# Mutating a nanobody against barrier-to-autointegration factor

A glycine set within a helix, with no side chain to cover its backbone, is the most distinctive residue of this site on barrier-to-autointegration factor, a small DNA-binding protein. All the structures and binding effects below were predicted by computation, and none was measured at the bench.

Target sequence: MTTSQKHRDFVGEPMGDKPVRCLAGIGEVLGQKLECRGFDKAYMVLGQFLVLKKDEDLFREWLNDICGANAKQSQDCFECLREWCDAFL

Starting nanobody: EVQLVESGGGLVQPGGSLTLSCAASGFTFSTIVDAWYRQAPGKKRELVAYILNNGFIGYMDSVKGRFTISRDNAKNSVYLQMNSLRAEDTAVYYCAKSVYSSSGSSHDVKAYWGQGTLVTVSS

Backbone model:
């Protein structure tokens, strides 16, 4: 399994009030788009992930709709949140 | 225990209006998202509208301009005003809420769903 340093950094601790750009797969461009739609904190994206019952297809479709995330970006974000939830929830 | 209870669904003619209500009972948690979802027979559940804790509101394109989401924190209630209803709006409508608690340096995030309320739009 290959994961980014960003992924490893995120899943290693509670997310607190970290900005949305701390999520794996979410860089400056996608982060700004999420912020423009009101999602400026990582926990807000986690909230949607949980409302979507951690369903991979539904979450990745939502992320594409809200900020234009491509397949790689949405996969990375999904896996980051799933692993974080497995560790802390 | 936290419960979400939807009400206001029913049979309505095309062009008609309905107001859905979602009442929360139990402990009050810090809200992250209040949302309405819907699921038509044989379809995936889809997001209809949402309100974030920072006040941002969003809608799916097909309902924008026809539906309005609102929240009354004093009544622990979220509403969906549906106007200009169409046959394709027929679905079971669910309210959903995600919440968090800020205790120390950890976050405990939970999501809750209501049982659903049926909206049927037919002539």
């Amino acid at each position: 399994m290959t994961t980014s340093q960003k992924h490893r950094d995120f899943v290693g601790e509670p997310m607190g009030d970290k900005p949305v750009r701390c999520l794996a797969g979410i860089g400056e461009v996608l982060g700004q788009k999420l912020e423009c739609r009101g999602f400026d904190k990582a926990y807000m994206v986690l909230g949607q992930f949980l409302v979507l019952k951690k369903d991979e297809d539904l979450f990745r479709e939502w992320l594409n709709d809200i900020c234009g995330a491509n397949a790689k970006q949405s996969q990375d974000c999904f896996e980051c949140l799933r692993e974080w939830c497995d560790a802390f929830l | 225990e936290v419960q979400l209870v939807e009400s206001g669904g029913g049979l309505v003619q095309p062009g008609g209006s309905l107001t859905l209500s979602c009442a929360a009972s139990g402990f009050t948690f810090s809200t992250i998202v209040d949302a309405w979802y819907r699921q038509a027979p044989g379809k995936k559940r889809e997001l209809v509208a949402y309100i974030l804790n920072n006040g941002f509101i969003g809608y799916m394109d097909s309902v924008k301009g026809r539906f309005t989401i609102s929240r009354d924190n004093a009544k622990n209630s979220v509403y969906l005003q549906m106007n200009s209803l169409r046959a394709e709006d027929t679905a079971v409508y669910y309210c959903a809420k995600s919440v968090y608690s800020s205790s120390g340096s950890s976050h405990d995030v939970k999501a809750y769903w209501g049982q659903g309320t049926l909206v049927t739009v037919s002539s």

Numbering runs sequentially along each chain rather than by an antibody scheme. Each step was made on, and compared with, the best design so far, called the template.

## Step 1: F56H

Phe56, in the nanobody's CDR2, lay against the target's Arg37 and Gly38. With histidine there, predicted affinity increased, and the mutation was kept. His56 stayed against Arg37 and hydrogen-bonded to its backbone, while the binder's Ile32 and Leu47 picked up target Gly47 and Leu52, respectively. The smaller ring may have fitted this helix end more easily.

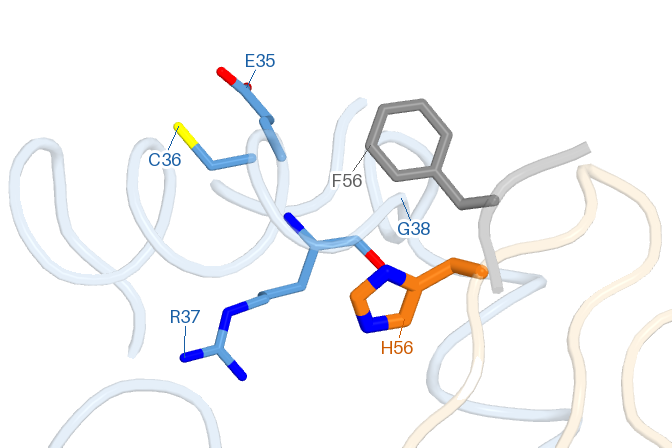
F56H near target Arg37 and Gly38, with the old side chain gray, the new one orange and target residues blue. In every panel, a dashed line is a polar contact in that particular model; the text counts only contacts that most of the models share.

## Step 2: L52Y

CDR2's Leu52 touched target Gly38 and Phe39. The tyrosine variant outperformed the template in silico and replaced it. Tyr52 reached target Phe39, Met44, Gln48 and Trp62 and hydrogen-bonded to the Met44 backbone, although the binder's Tyr50 lost Phe39. The ring probably filled space that leucine could not, with its hydroxyl anchoring the tip.

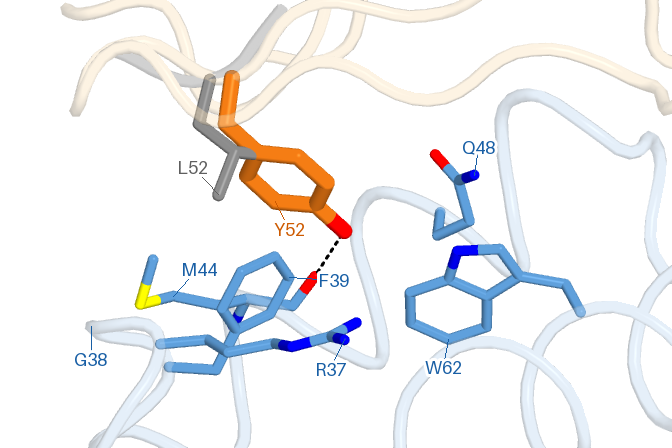
L52Y among target Phe39, Met44, Gln48 and Trp62.

## Step 3: S106M

Ser106 in CDR3 had no lasting contact with the target. Methionine left predicted affinity essentially unchanged and was not kept. It found no steady partner either, so its extra hydrophobic surface presumably went unused.

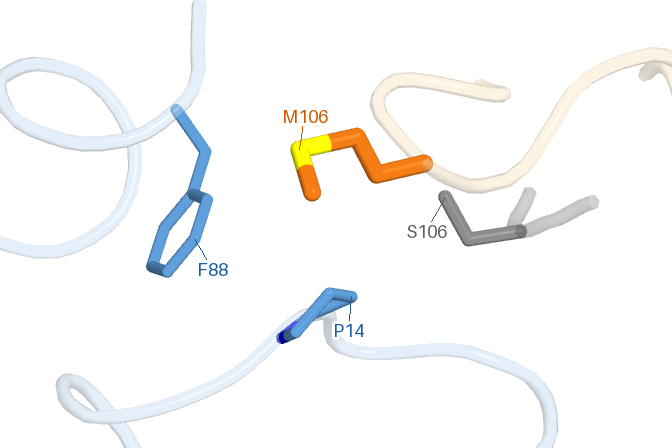
S106M with target Pro14 and Phe88.

## Step 4: Y100F

CDR3's Tyr100 rested on target Tyr43. The calculation had no real preference for phenylalanine, so tyrosine stayed. Phe100 held the same contact, suggesting that the hydroxyl added little, while the binder's Ile32 lost target Met44.

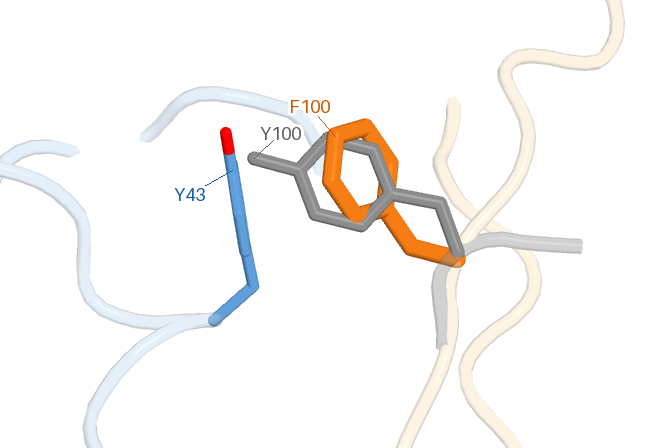
Y100F beside target Tyr43.

## Step 5: A111R

Ala111 in CDR3 sat against target Leu50 and Val51. Arginine brought a large predicted loss and was discarded. The variant could not be placed reliably on the target, so its contacts are unknown. Most likely a long, charged side chain could not fit where a methyl group had met a hydrophobic surface.

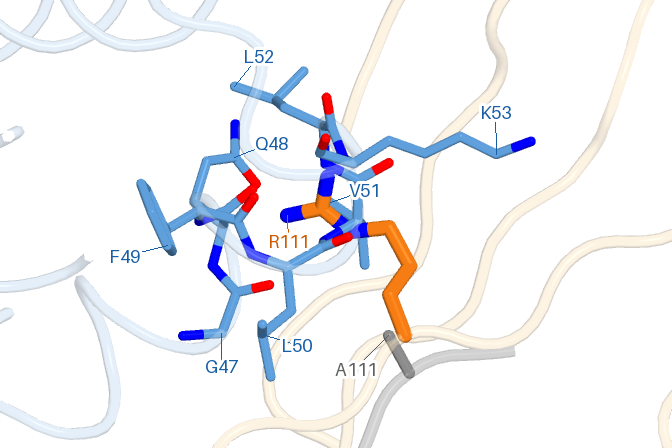
A111R laid onto the earlier design's pose, with target residues Gly47 through Lys53.

## Step 6: S98T and H107Y

In CDR3, Ser98 lay on target Gly47 and hydrogen-bonded to its backbone, while His107 touched target Gly16 and Tyr43 and hydrogen-bonded to Asp17. The double mutant was strongly disfavored by the calculation and was dropped.

Thr98 only grazed target Leu50, and Tyr107 had no stable partner. The binder's Ile32 lost Met44 and Gly47, and its Tyr52 traded Trp62 for a hydrogen bond to Gln48. Threonine's extra methyl may have crowded the helix, but this step alone could not separate the two mutations.

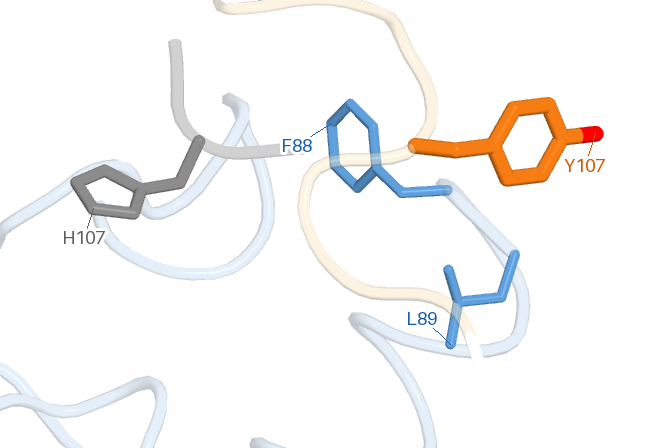
H107Y with target Phe88 and Leu89, the old binder laid onto the new pose.

## Step 7: H56I and Y100L

By now the binder's His56 touched target Arg37, Phe39 and Ile66, and Tyr100 still met Tyr43. Together the mutations gave a predicted gain, and both entered the template. Ile56 settled against target Gly38 and Phe39, Leu100 retained Tyr43, and Ile32 lost Met44. Aliphatic side chains may sit well against these aromatic residues, though neither mutation was tested alone.

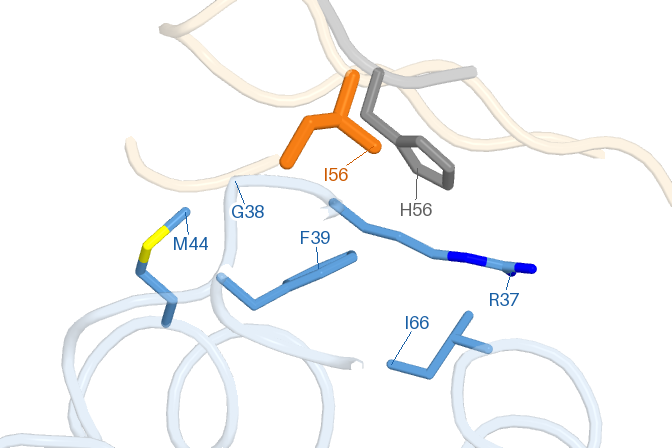
H56I with target Arg37, Gly38, Phe39 and Ile66.

## Step 8: V109W

CDR3's Val109 contacted target Leu46 and Leu50. Tryptophan came out about level by the score, and valine remained. Trp109 reached target Tyr43, Leu46 and Trp84, and the binder's Val33 gained Gly47, but Ile32 and Leu100 both lost Tyr43. The new packing seems to have merely offset what it displaced.

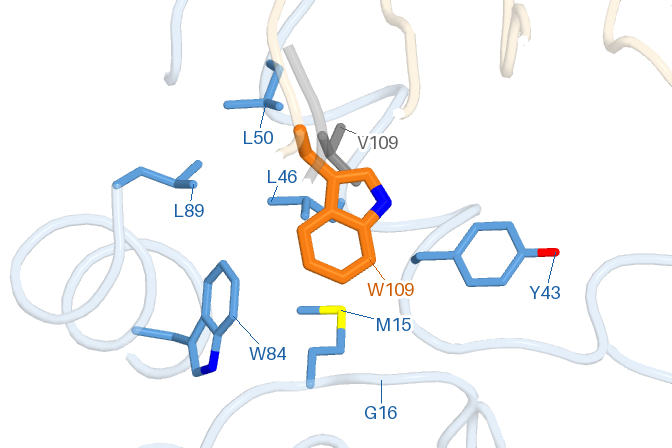
V109W among target Tyr43, Leu46, Leu50 and Trp84.

## Step 9: A35F

Ala35 in CDR1 only brushed target Val51. With phenylalanine, predicted affinity decreased sharply, so the template stood. Phe35 packed against target Val51 and Leu52, and the binder's Tyr52 gained a hydrogen bond to Gln48. Those contacts do not explain the loss, though the ring may have strained a tight space.

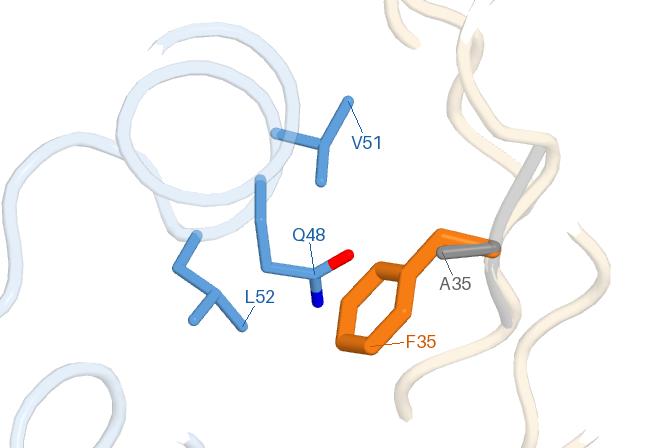
A35F facing target Gln48, Val51 and Leu52.

## Step 10: Y50F

CDR2's Tyr50 both leaned on and hydrogen-bonded to target Trp62. Phenylalanine roughly matched it in silico and was not adopted. The ring contact survived without the hydrogen bond, which suggests that the bond contributed little.

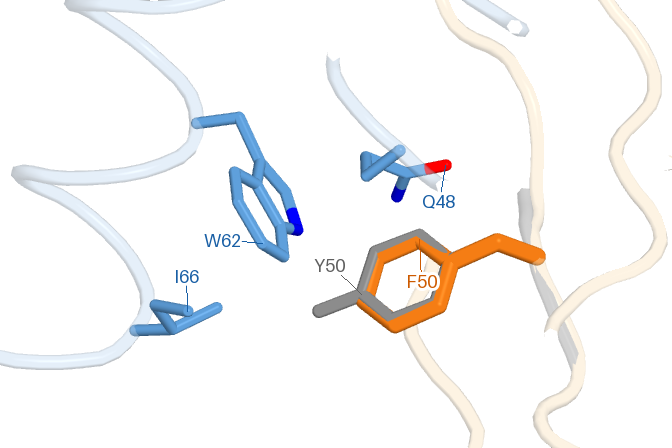
Y50F with target Gln48, Trp62 and Ile66.

## Step 11: I56K

The binder's Ile56 covered target Gly38 and Phe39. Lysine was inferior by the score, so isoleucine stayed. Lys56 lay against Arg37 and Phe39, and setting a positive charge beside that arginine was the likely cost.

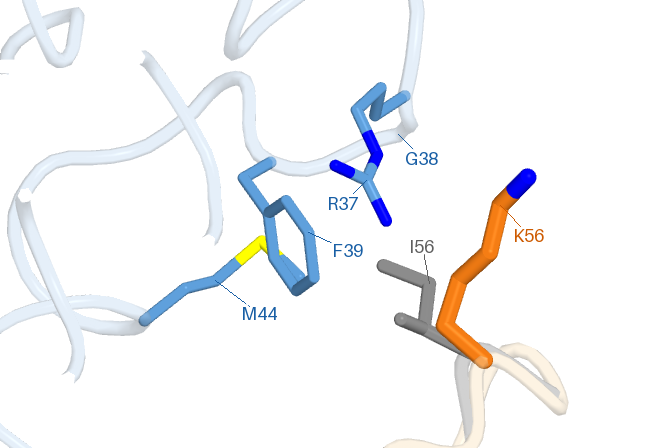
I56K near target Arg37, Gly38 and Phe39.

## Step 12: H107Y

In this template, His107 made only glancing contact with target Gly16. Tyrosine on its own produced neither a predicted gain nor a loss and was left out. It lay against Gly16 and Asp17. This tolerance points to S98T as the trouble in step 6, although the template had changed in between.

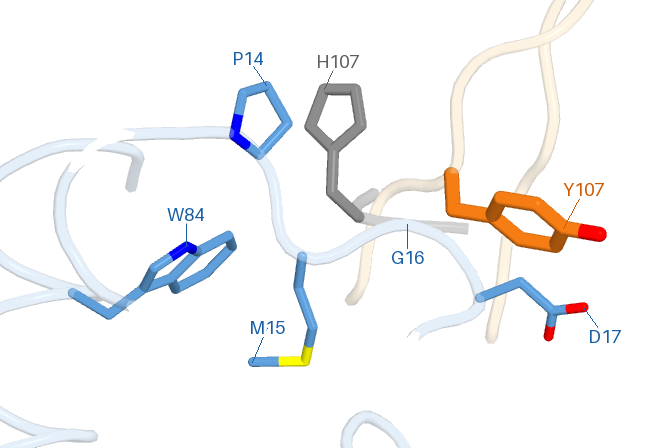
H107Y beside target Gly16 and Asp17.

## Step 13: L100I

The binder's Leu100 touched target Tyr43. Predicted affinity held steady with isoleucine, and leucine was retained. Ile100 met the same ring, as tyrosine and phenylalanine had, so exact shape appeared to matter little here.

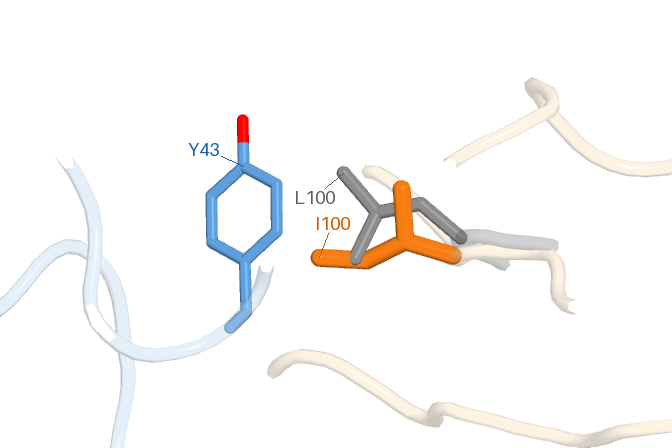
L100I next to target Tyr43.

## Step 14: H107G

His107, still just skimming target Gly16, was stripped of its side chain. The calculation was indifferent, and the template was unchanged. Gly107 made faint contacts with target Met15, Gly16, Trp84 and Leu89. The histidine side chain was apparently dispensable.

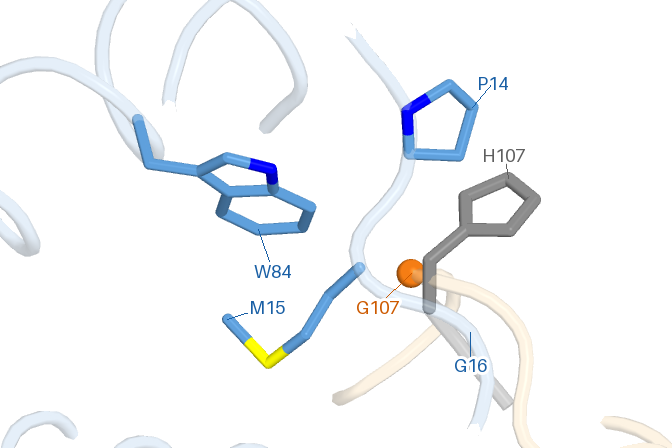
H107G with target Met15, Gly16 and Trp84.

## Step 15: S98I

The binder's Ser98 sat on target Gly47, hydrogen-bonded to its backbone. The isoleucine variant underperformed badly in silico and was rejected. Ile98 met target Leu50 instead. Contacts shifted widely: the binder's Tyr37 and Leu47 gained Val51 and Tyr50 gained Gln48, but Ile32 lost Gly47, Leu47 lost target Leu52, and Tyr50 lost its hydrogen bond to Trp62. Like threonine, isoleucine branches near the backbone, and the space over the glycine was probably too shallow for either.

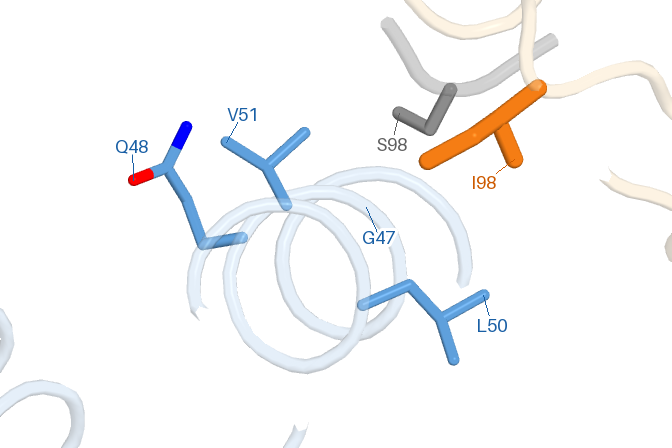
S98I with target Gly47, Gln48, Leu50 and Val51.

## Step 16: K97F

Lys97 in CDR3 scarcely reached target Val51. Phenylalanine was comparable by the score and was not carried forward. Its contact was just as marginal, though the binder's Trp113 gained a hydrogen bond to the backbone of target Leu50. This side chain probably pointed away from the interface.

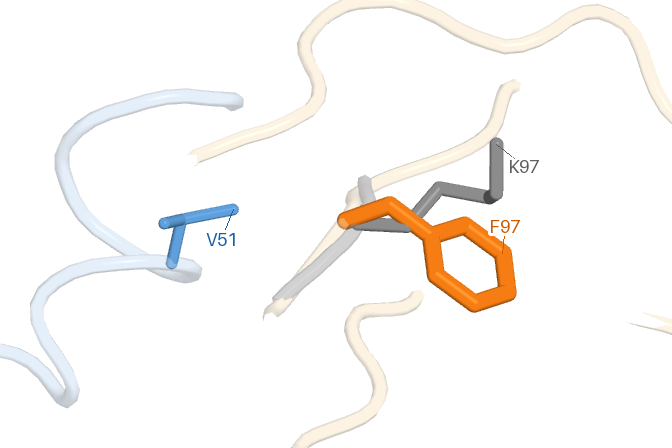
K97F near target Val51.

## Step 17: I32V

CDR1's Ile32 spanned target Tyr43 and Gly47. Shortening it to valine made no clear difference to predicted affinity, so isoleucine remained. Val32 kept only Tyr43, implying that the reach to Gly47 was not essential.

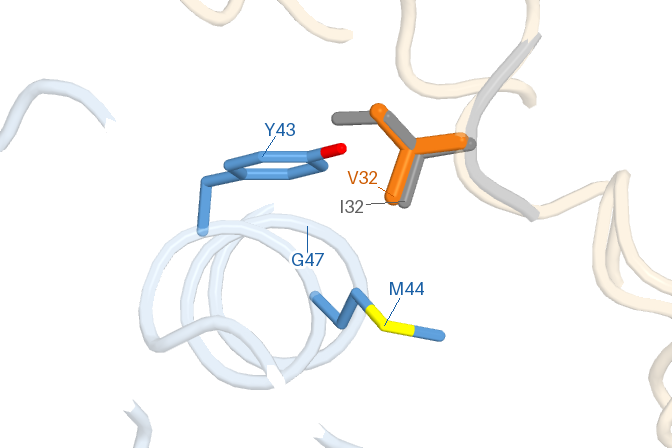
I32V with target Tyr43, Met44 and Gly47.

## Step 18: V33A

Val33 in CDR1 lightly touched target Gly47, Gln48 and Val51. Alanine was heavily disfavored by the calculation and was set aside. Ala33 still grazed Gln48 and Val51, and the binder's Tyr52 gained packing and a hydrogen bond with Gln48. The contacts offer no clear explanation; valine may have supported the shape of the nanobody's binding face.

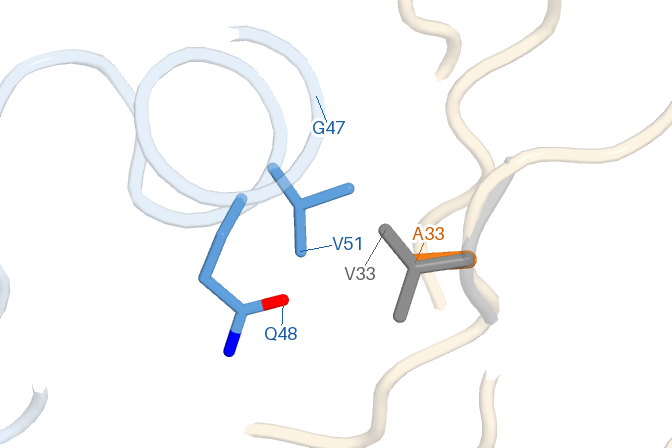
V33A opposite target Gly47, Gln48 and Val51.

## The design carrying L52Y, F56I and Y100L

The template from step 7 was the best overall, and it far outperformed the starting nanobody in silico, with a confidently modelled interface.

Final sequence: EVQLVESGGGLVQPGGSLTLSCAASGFTFSTIVDAWYRQAPGKKRELVAYIYNNGIIGYMDSVKGRFTISRDNAKNSVYLQMNSLRAEDTAVYYCAKSVLSSSGSSHDVKAYWGQGTLVTVSS

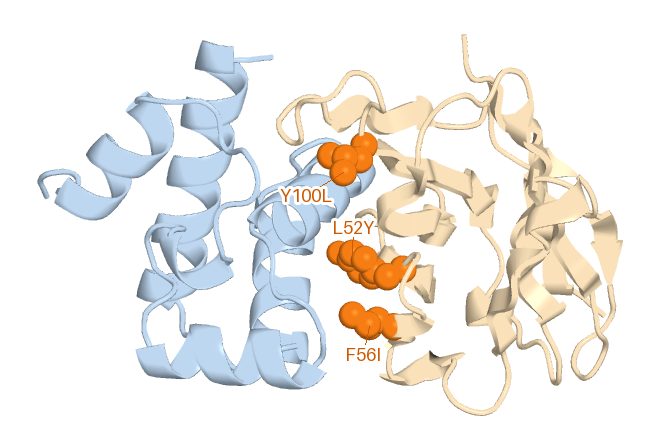
The final complex, with the target pale blue, the binder pale orange and the side chains from L52Y, F56I and Y100L as orange spheres.

## What this target wants

The predictions favored a close, largely hydrophobic fit along the target helix from Tyr43 to Leu52, secured by hydrogen bonds to its backbone. On the binder, that meant a small serine at 98 over Gly47, alanine at 96 and 111 against Val51 and Leu50, and Trp113 bonded to the Val51 backbone. In CDR2 they favored tyrosine at 52, reaching Met44 and Trp62, and an uncharged, medium-sized residue at 56 beside Phe39, while Asn54 held the Gly38 backbone.

Binder position 100 accepted several hydrophobic shapes against Tyr43, and changes at 97, 106 and 107 offered no predicted benefit. The calculations argued against branching at 98, a long charged residue at 111, a bulky ring at 35, a positive charge at 56 and trimming Val33 to alanine. Positions 33 and 35 showed that a residue with little target contact can still be costly to change in the model.